# Residue replacements in an antibody Fv modelled against a heme-binding protein

The target was a heme-binding protein from Pseudomonadota (residues written without a prefix): MSRSIKRLAAGTAAAACLGLAGAAQADVFNQRMMSMELANDIAEAAVLACREKGHQTSAVVVDRAGNDRAVLRDNLAAVQTIQIAGDKARATVMSGTSSGNFRDNREDIRMEMNHVDGIIMLEGGLPIEVAGSMIGAVGVSGAPGGDLDEECAQAALDSVQERLDFAM

The starting Fv (residues prefixed HC for heavy chain or LC for light chain, each numbered sequentially): VH: EVQLQQSGAELVRPGASVKLSCTASGFSETSSATHWVKQRPEQGLEWIGRINLDEGSTRYAPKFQDKATITADTSSNTAYLQLSSLTSEDTAVYYCTRKDYEKDGYTDYWGQGTTLTVSS VL: DIQMTQTTSSLSASLGDRVTISCRASQDINGYLNWYQQKPDGTVKLLIYYADNLASGVPSRFSGSGSGTDYSLTISNLEQEDIATYFCQQVYRHTPTFGGGTKLEIK

Predicted complex (target, then binder):
């Protein structure tokens, strides 16, 4: 938490513009946002990747602020998987890394994080990046384990990688 | 006492397989992952992968995805590293490591290391 | 993979000195960096996690700092027991990776 606040001051522009120490501050800056169509395609690709592996899941794509951009639930996925998938995606946006990495490497704050609404420290959330900058995240829930959820999310990101590359 | 006890040194032939073990005792946090790390003098430390004991979910470094298989037996609190199709490049010390949270803070523990020698 | 570089492979210093060991990542790792100490007998110990948090049981003379791609471990009052090799490790993306290590000797 405190590291995220400090990191926010050095910011999203720092990810794209490494080494911002000494850079002039700007009152306003530009950020890229994913289109609805890209978000929907990622969510659908994740659900279908899991279906192909035999799992009924939900996928949620969020923007850099953690707001939902696409929400898809497969035909037989439990309704609770929508919230869990979204919370994995929001954990990814907040932590700056996959929700699995966040879980693995910040167990020291797990009890505090359990009190934050909209965050779940489980595998299955991956960042969506353009030119090294995070523009949002995808979360998946409903497979037997978070590693399998993450595989579906990765397959979705792989399926749109050329579109992300050309969006520079 | 918090401890990770690893199995003993192994001397094996190329092409064989080996299964190393890591048994945890005294940990406050029982859901923490067990990680495996390879150390060679010229190559330094390399993360192999880890297993979460709760779900059995695994993650591997790409370099080790076809070399290593990590499993666990939760009833004995033991994680295993199986290495297949052994070559001289697999000669190394292998460590297991596991994080723990105590009321006084956060740390991780490392096993004593298992020396694997692959020799004709 | 994110590459971690410790350009100083070996360092000599006197007891009581202030020592700084540097680590550089090939890309921004957002503070997801640990420091480890490996004693000559092979014993490994976590010193610092998440760039600047002191691990349990580690003396306060150890501290971590840095952000983005550049990180440092500082020992403020070098003691005999600090003879060891120091590794940084990133845990930001996909595969954790280690720096090559900095061996600290006391002259």
């Amino acid at each position: 938490m405190s590291r995220s606040i400090k990191r926010l001051a050095a910011g999203t522009a720092a990810a794209a513009c490494l080494g911002l120490a000494g850079a002039a501050q700007a009152d306003v800056f530009n950020q890229r946002m994913m289109s609805m169509e890209l978000a929907n395609d990622i969510a659908e690709a994740a659900v279908l990747a899991c279906r192909e592996k035999g799992h009924q899941t939900s996928a949620v794509v969020v923007d850099r602020a953690g707001n939902d951009r696409a929400v898809l639930r497969d035909n037989l996925a439990a309704v609770q998987t929508i919230q869990i998938a979204g919370d994995k995606a929001r954990a990814t946006v907040m932590s700056g890394t996959s929700s699995g990495n966040f879980r693995d490497n910040r167990e020291d704050i797990r009890m505090e994080m359990n009190h934050v609404d909209g965050i779940i420290m489980l595998e299955g959330g991956l960042p969506i990046e353009v030119a090294g900058s995070m523009i949002g995240a995808v979360g998946v829930s409903g497979a037997p384990g978070g590693d399998l959820d993450e595989e579906c999310a990765q397959a979705a990101l792989d399926s749109v990688q050329e579109r992300l590359d050309f969006a520079m | 006492e918090v401890q990770l006890q690893q199995s003993g040194a192994e001397l094996v032939r190329p092409g064989a397989s080996v299964k190393l073990s890591c048994t945890a005792s005294g940990f406050s946090e029982t859901s923490s992952a067990t990680h495996w790390v390879k150390q060679r003098p010229e190559q330094g430390l390399e993360w192999i992968g880890r297993i979460n004991l709760d779900e059995g979910s695994t993650r591997y470094a790409p370099k080790f995805q076809d070399k290593a298989t990590i499993t666990a037996d939760t009833s004995s609190n033991t994680a295993y590293l199986q290495l297949s199709s052994l070559t001289s490049e697999d000669t190394a010390v292998y460590y297991c490591t596991r994080k723990d949270y105590e009321k006084d803070g956060y740390t991780d523990y490392w096993g004593q290391g298992t020396t694997l020698t692959v020799s004709s | 993979d994110i590459q971690m570089t410790q350009t100083t492979s070996s360092l000599s210093a006197s007891l009581g000195d202030r020592v700084t060991i540097s680590c550089r990542a090939s890309q921004d790792i957002n503070g997801y960096l640990n420091w480890y100490q490996q004693k000559p007998d092979g014993t490994v110990k976590l010193l610092i996690y998440y760039a600047d948090n002191l691990a349990s049981g580690v003396p306060s003379r150890f501290s971590g700092s840095g952000s983005g791609t550049d990180y440092s471990l500082t020992i403020s009052n070098l003691e005999q027991e600090d003879i060891a090799t120091y590794f940084c490790q990133q845990v930001y993306r996909h595969t954790p990776t280690f720096g090559g290590g900095t061996k600290l000797e006391i002259k």

All structures and binding effects described here were computed, and none was measured experimentally.

## LC V91->G

LC V91->G ranked higher than the starting design and became the template. This CDR-L3 position lost its packing against target helix residue N105 but kept its backbone hydrogen bond there, while HC T30 and HC S32 gained contacts with the target. Removing the branched side chain may have let the Fv settle more closely.

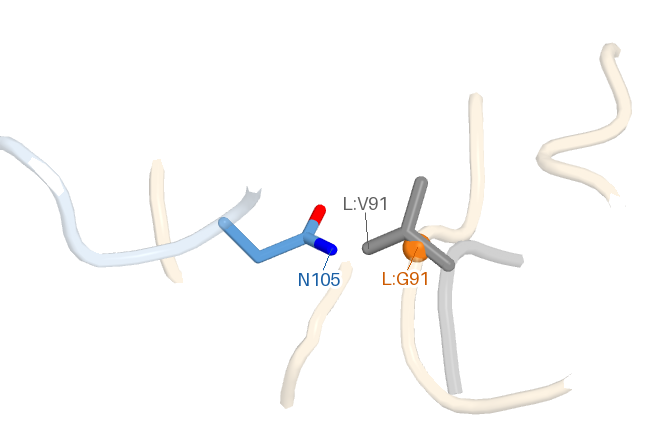
LC V91->G beside target N105, with the old side chain gray, the new one orange and target residues blue. These views use one predicted model apiece and draw its polar contacts as dashes; a bond that most other predictions lack is treated as absent in the text.

## HC Y106->L / LC R93->S / LC P96->Y

With HC Y106->L / LC R93->S / LC P96->Y, the modelled interface improved, and all three replacements were carried forward. In CDR-L3, LC Y96 packed against and hydrogen-bonded to N101 and D104, where proline had made no stable contact. LC S93 exchanged the arginine's bonds to E129 and G96 for a backbone hydrogen bond to N101. In CDR-H3, HC L106 retained packing on D108 but not E107. A ring with a hydroxyl plausibly suited this polar helix, although its contribution was not isolated.

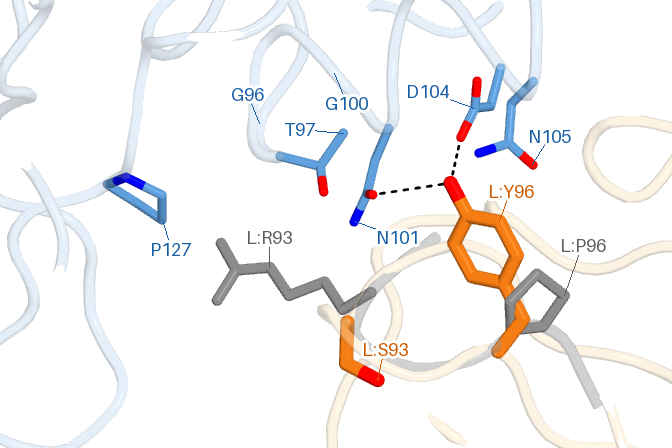
LC R93->S / LC P96->Y with target G96, N101, D104 and N105.

## HC D54->P / LC G91->H / LC S93->L

HC D54->P / LC G91->H / LC S93->L ranked far lower, and the template was kept. The mutant could not be placed reliably on the target. Proline removed the CDR-H2 charge that had paired with R103 and R110, and bulkier side chains may have crowded the CDR-L3 backbone beside N101 and N105.

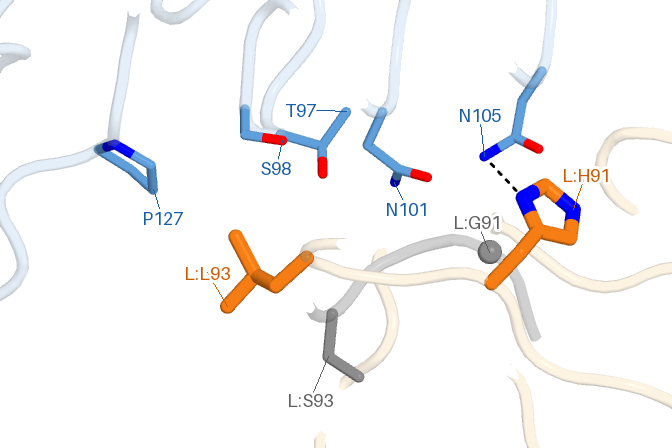
LC G91->H / LC S93->L near target T97, N101 and N105.

## HC T30->D / HC D54->G / LC S93->R

The mutant HC T30->D / HC D54->G / LC S93->R was inferior by the score and was dropped. HC D30, in CDR-H1, lost the threonine's contacts with R110 and M111, and HC G54 lost the salt bridges to R103 and R110. LC R93 regained its salt bridge to E129 but gave up the backbone bond to N101. No single replacement could be held responsible.

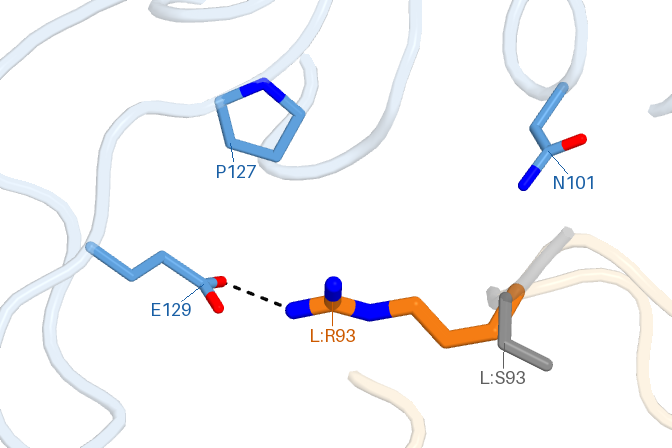
LC S93->R with target N101 and E129.

## HC S28->T

HC S28->T left the ranking essentially unchanged and was not adopted. Neither side chain made lasting contact from this CDR-H1 position. Nearby, HC E29 and HC S31 took over from HC T30 in binding R110.

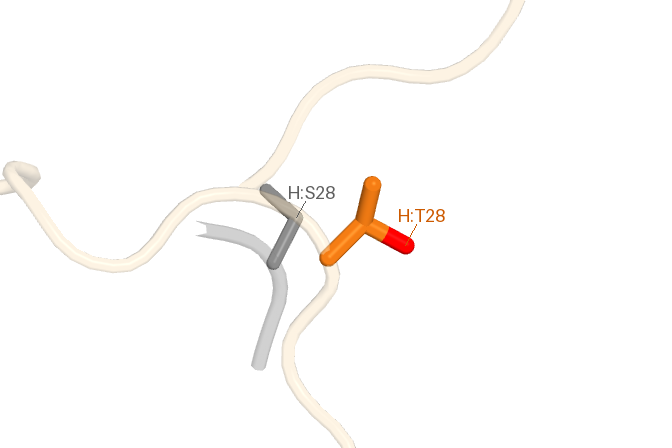
HC S28->T, with no target residue near enough to be drawn.

## HC S31->K / LC Y50->P / LC Y92->M

HC S31->K / LC Y50->P / LC Y92->M scored level with the template, which was retained. HC K31 only grazed the target, as serine had. In CDR-L2, LC P50 traded packing on R106 for packing on N105 and a backbone bond to R106. LC M92 lost the hydrogen bond to E129 but preserved packing on T97 and backbone bonds to T97 and N101, suggesting that the tyrosine hydroxyl was dispensable.

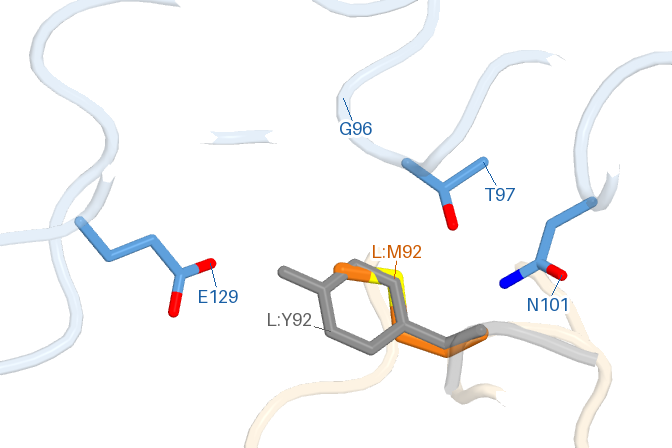
LC Y92->M with target T97, N101 and E129.

## LC H94->F

No appreciable change followed LC H94->F, and histidine stayed. Both rings merely brushed N101 and E150 from CDR-L3, so the loss of polarity probably mattered little.

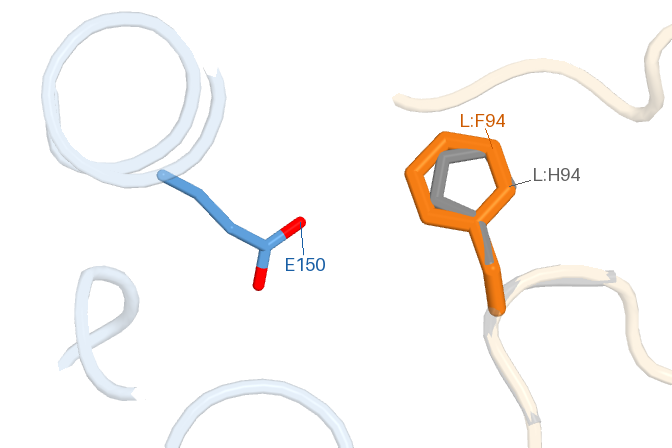
LC H94->F near target E150.

## HC T30->G

HC T30->G ranked alongside the template without displacing it. Glycine kept the backbone hydrogen bond to R110 and lost the packing on M111, which therefore appeared to contribute little.

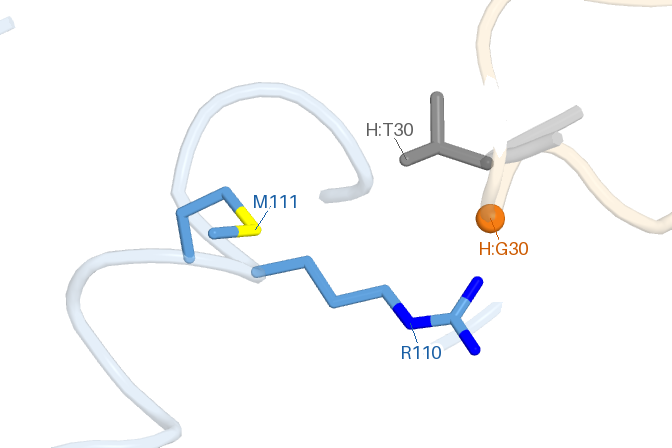
HC T30->G with target R110 and M111.

## HC D54->G / LC G91->V / LC Y96->P

The modelled interface deteriorated sharply with HC D54->G / LC G91->V / LC Y96->P, and the mutant was discarded. The Fv shifted on the target. LC V91 packed on N105 without the glycine's backbone bonds, LC P96 lost the tyrosine's hold on N101 and D104, and HC G54 lost its arginine partners. Undoing the CDR-L3 contacts with the helix was a plausible cause, though not one tested separately.

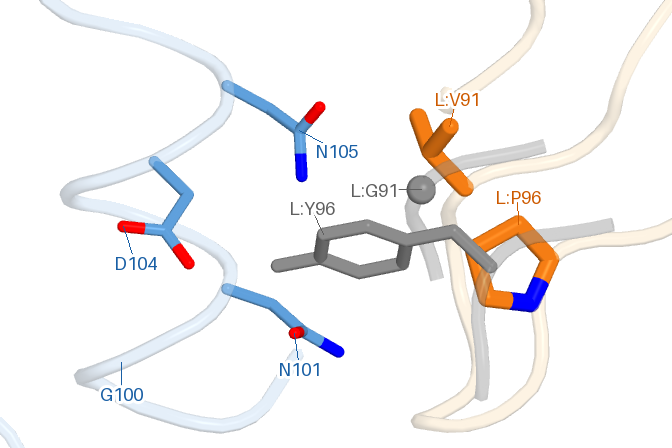
LC G91->V / LC Y96->P with target N101, D104 and N105.

## LC Y32->E

LC Y32->E was far inferior by the score and was rejected. The CDR-L1 tyrosine had packed against S95, T97 and N105 and hydrogen-bonded to the S95 backbone; with glutamate, no reliable binding mode was predicted. A flexible, charged side chain presumably could not replace the ring's broad surface among these uncharged residues.

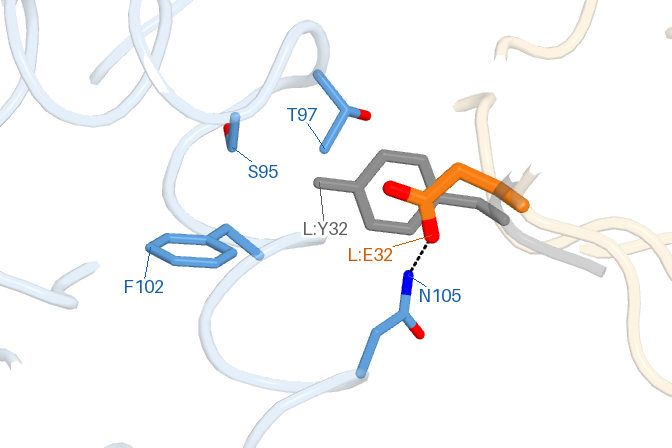
LC Y32->E with target S95, T97, F102 and N105.

## HC S31->R / HC T58->V / HC L106->P

HC S31->R / HC T58->V / HC L106->P ranked much lower, leaving the template in place. HC R31 remained peripheral, and HC P106 still packed on D108. HC V58 lost the backbone hydrogen bond from CDR-H2 to D147, and HC T30 lost its contacts. Proline may also have distorted CDR-H3, but the contacts did not single out a cause.

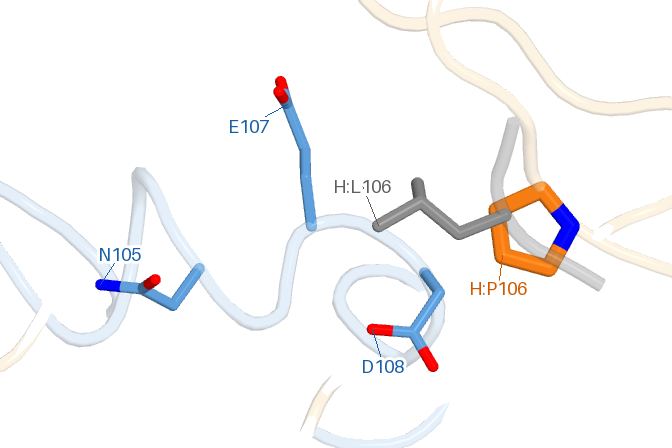
HC L106->P with target N105, E107 and D108.

## LC N30->K

LC N30->K made no real difference to the ranking and was set aside. Asparagine had lain at the fringe of S95 and G96; lysine packed on G96 from CDR-L1 but formed no salt bridge.

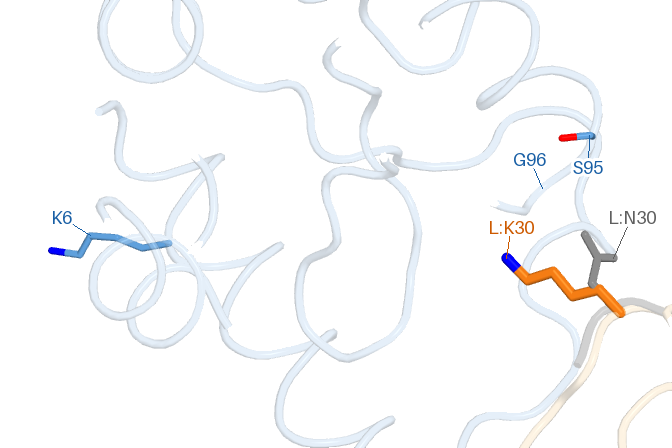
LC N30->K near target K6, S95 and G96.

## LC N30->V

With LC N30->V the score again held steady, and the template stood. Valine only skimmed S95 and G96. Tolerance of polar, charged and hydrophobic side chains suggested a position at the edge of the interface.

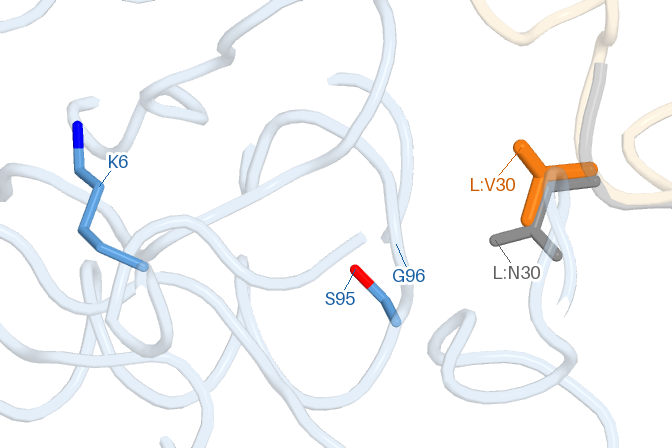
LC N30->V near target K6, S95 and G96.

## HC L106->I / LC N53->V / LC S93->D

HC L106->I / LC N53->V / LC S93->D caused a large deterioration in the modelled interface and was not kept. HC I106 still packed on D108, and LC V53, like asparagine, made no stable contact from CDR-L2. LC D93 lost the backbone bond to N101, and framework residue LC Y49 lost its hold on D108. Aspartate may have been unfavorable near the acidic E129, but this was not isolated.

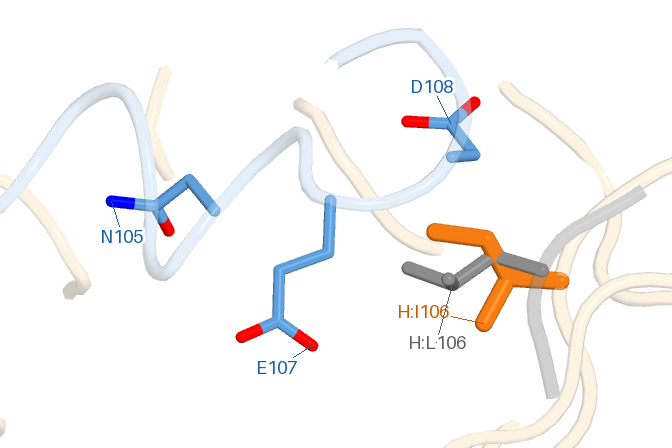
HC L106->I with target N105, E107 and D108.

## HC N52->E

HC N52->E ranked lower and was abandoned. The CDR-H2 asparagine had lightly touched R103, D104 and E123. Glutamate formed a salt bridge with R103 but lay close to D104, and HC T30 lost its contacts. Repulsion on this partly acidic surface probably outweighed the new ion pair.

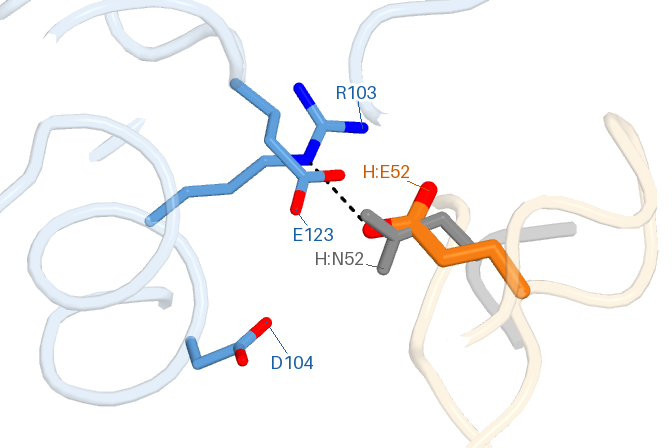
HC N52->E with target R103, D104 and E123.

## HC A33->Y

HC A33->Y was superior by the score and became the template. Alanine had scarcely reached E107 from CDR-H1, whereas tyrosine packed against R103, D104 and E123 and hydrogen-bonded to E123. HC H35 gained a hydrogen bond to D104 and HC R50 one to N101, although HC R50 and HC R59 lost their salt bridges to E123. The ring probably filled vacant space without adding charge.

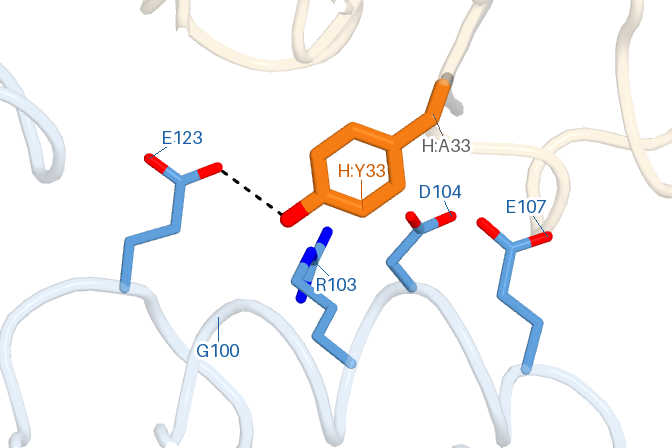
HC A33->Y with target R103, D104, E107 and E123.

## HC D54->G

On its own, HC D54->G ranked about the same as the new template and was not adopted. The salt bridges to R103 and R110 disappeared at no evident cost. This suggested that the earlier mutants containing HC G54 had suffered from their other replacements, although they were made on a different template.

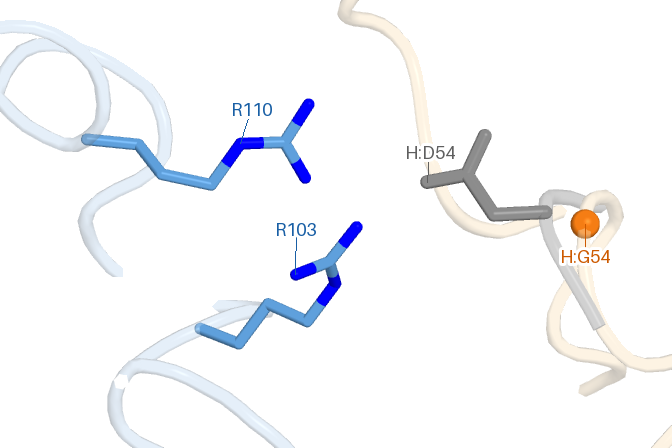
HC D54->G with target R103 and R110.

## The resulting design and the target's preferences

The best design carried HC A33->Y / HC Y106->L / LC V91->G / LC R93->S / LC P96->Y. It ranked far higher than the start, with a confidently predicted interface.

Its sequence was: VH: EVQLQQSGAELVRPGASVKLSCTASGFSETSSYTHWVKQRPEQGLEWIGRINLDEGSTRYAPKFQDKATITADTSSNTAYLQLSSLTSEDTAVYYCTRKDYEKDGLTDYWGQGTTLTVSS VL: DIQMTQTTSSLSASLGDRVTISCRASQDINGYLNWYQQKPDGTVKLLIYYADNLASGVPSRFSGSGSGTDYSLTISNLEQEDIATYFCQQGYSHTYTFGGGTKLEIK

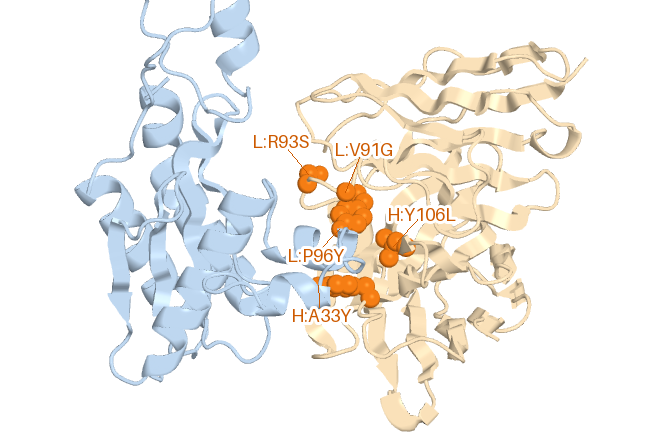
The final complex, with the target pale blue, the binder pale orange and the replaced side chains as orange spheres.

The predictions favored close, largely uncharged contact with the target helix bearing N101, R103, D104 and N105. Tyrosine suited HC 33, LC 32 and, within a combined mutant, LC 96, probably because it offered both packing and hydrogen bonding. Glycine at LC 91 and serine at LC 93 accompanied backbone bonds to the same helix. Around this core, HC R50 and HC K99 paired with D104, HC R59 with E150, HC T58 bonded to D147, and HC L106 and LC Y49 packed on D108.

The predictions disfavored glutamate at LC 32 and HC 52, as well as every combination that enlarged LC 91 or replaced LC S93. The replacements tried singly at HC 28, HC 30, HC 54, LC 30 and LC 94 mattered little. Overall, the models favored fitting the helix surface over adding salt bridges, especially where a new acid would sit beside one of the target's own.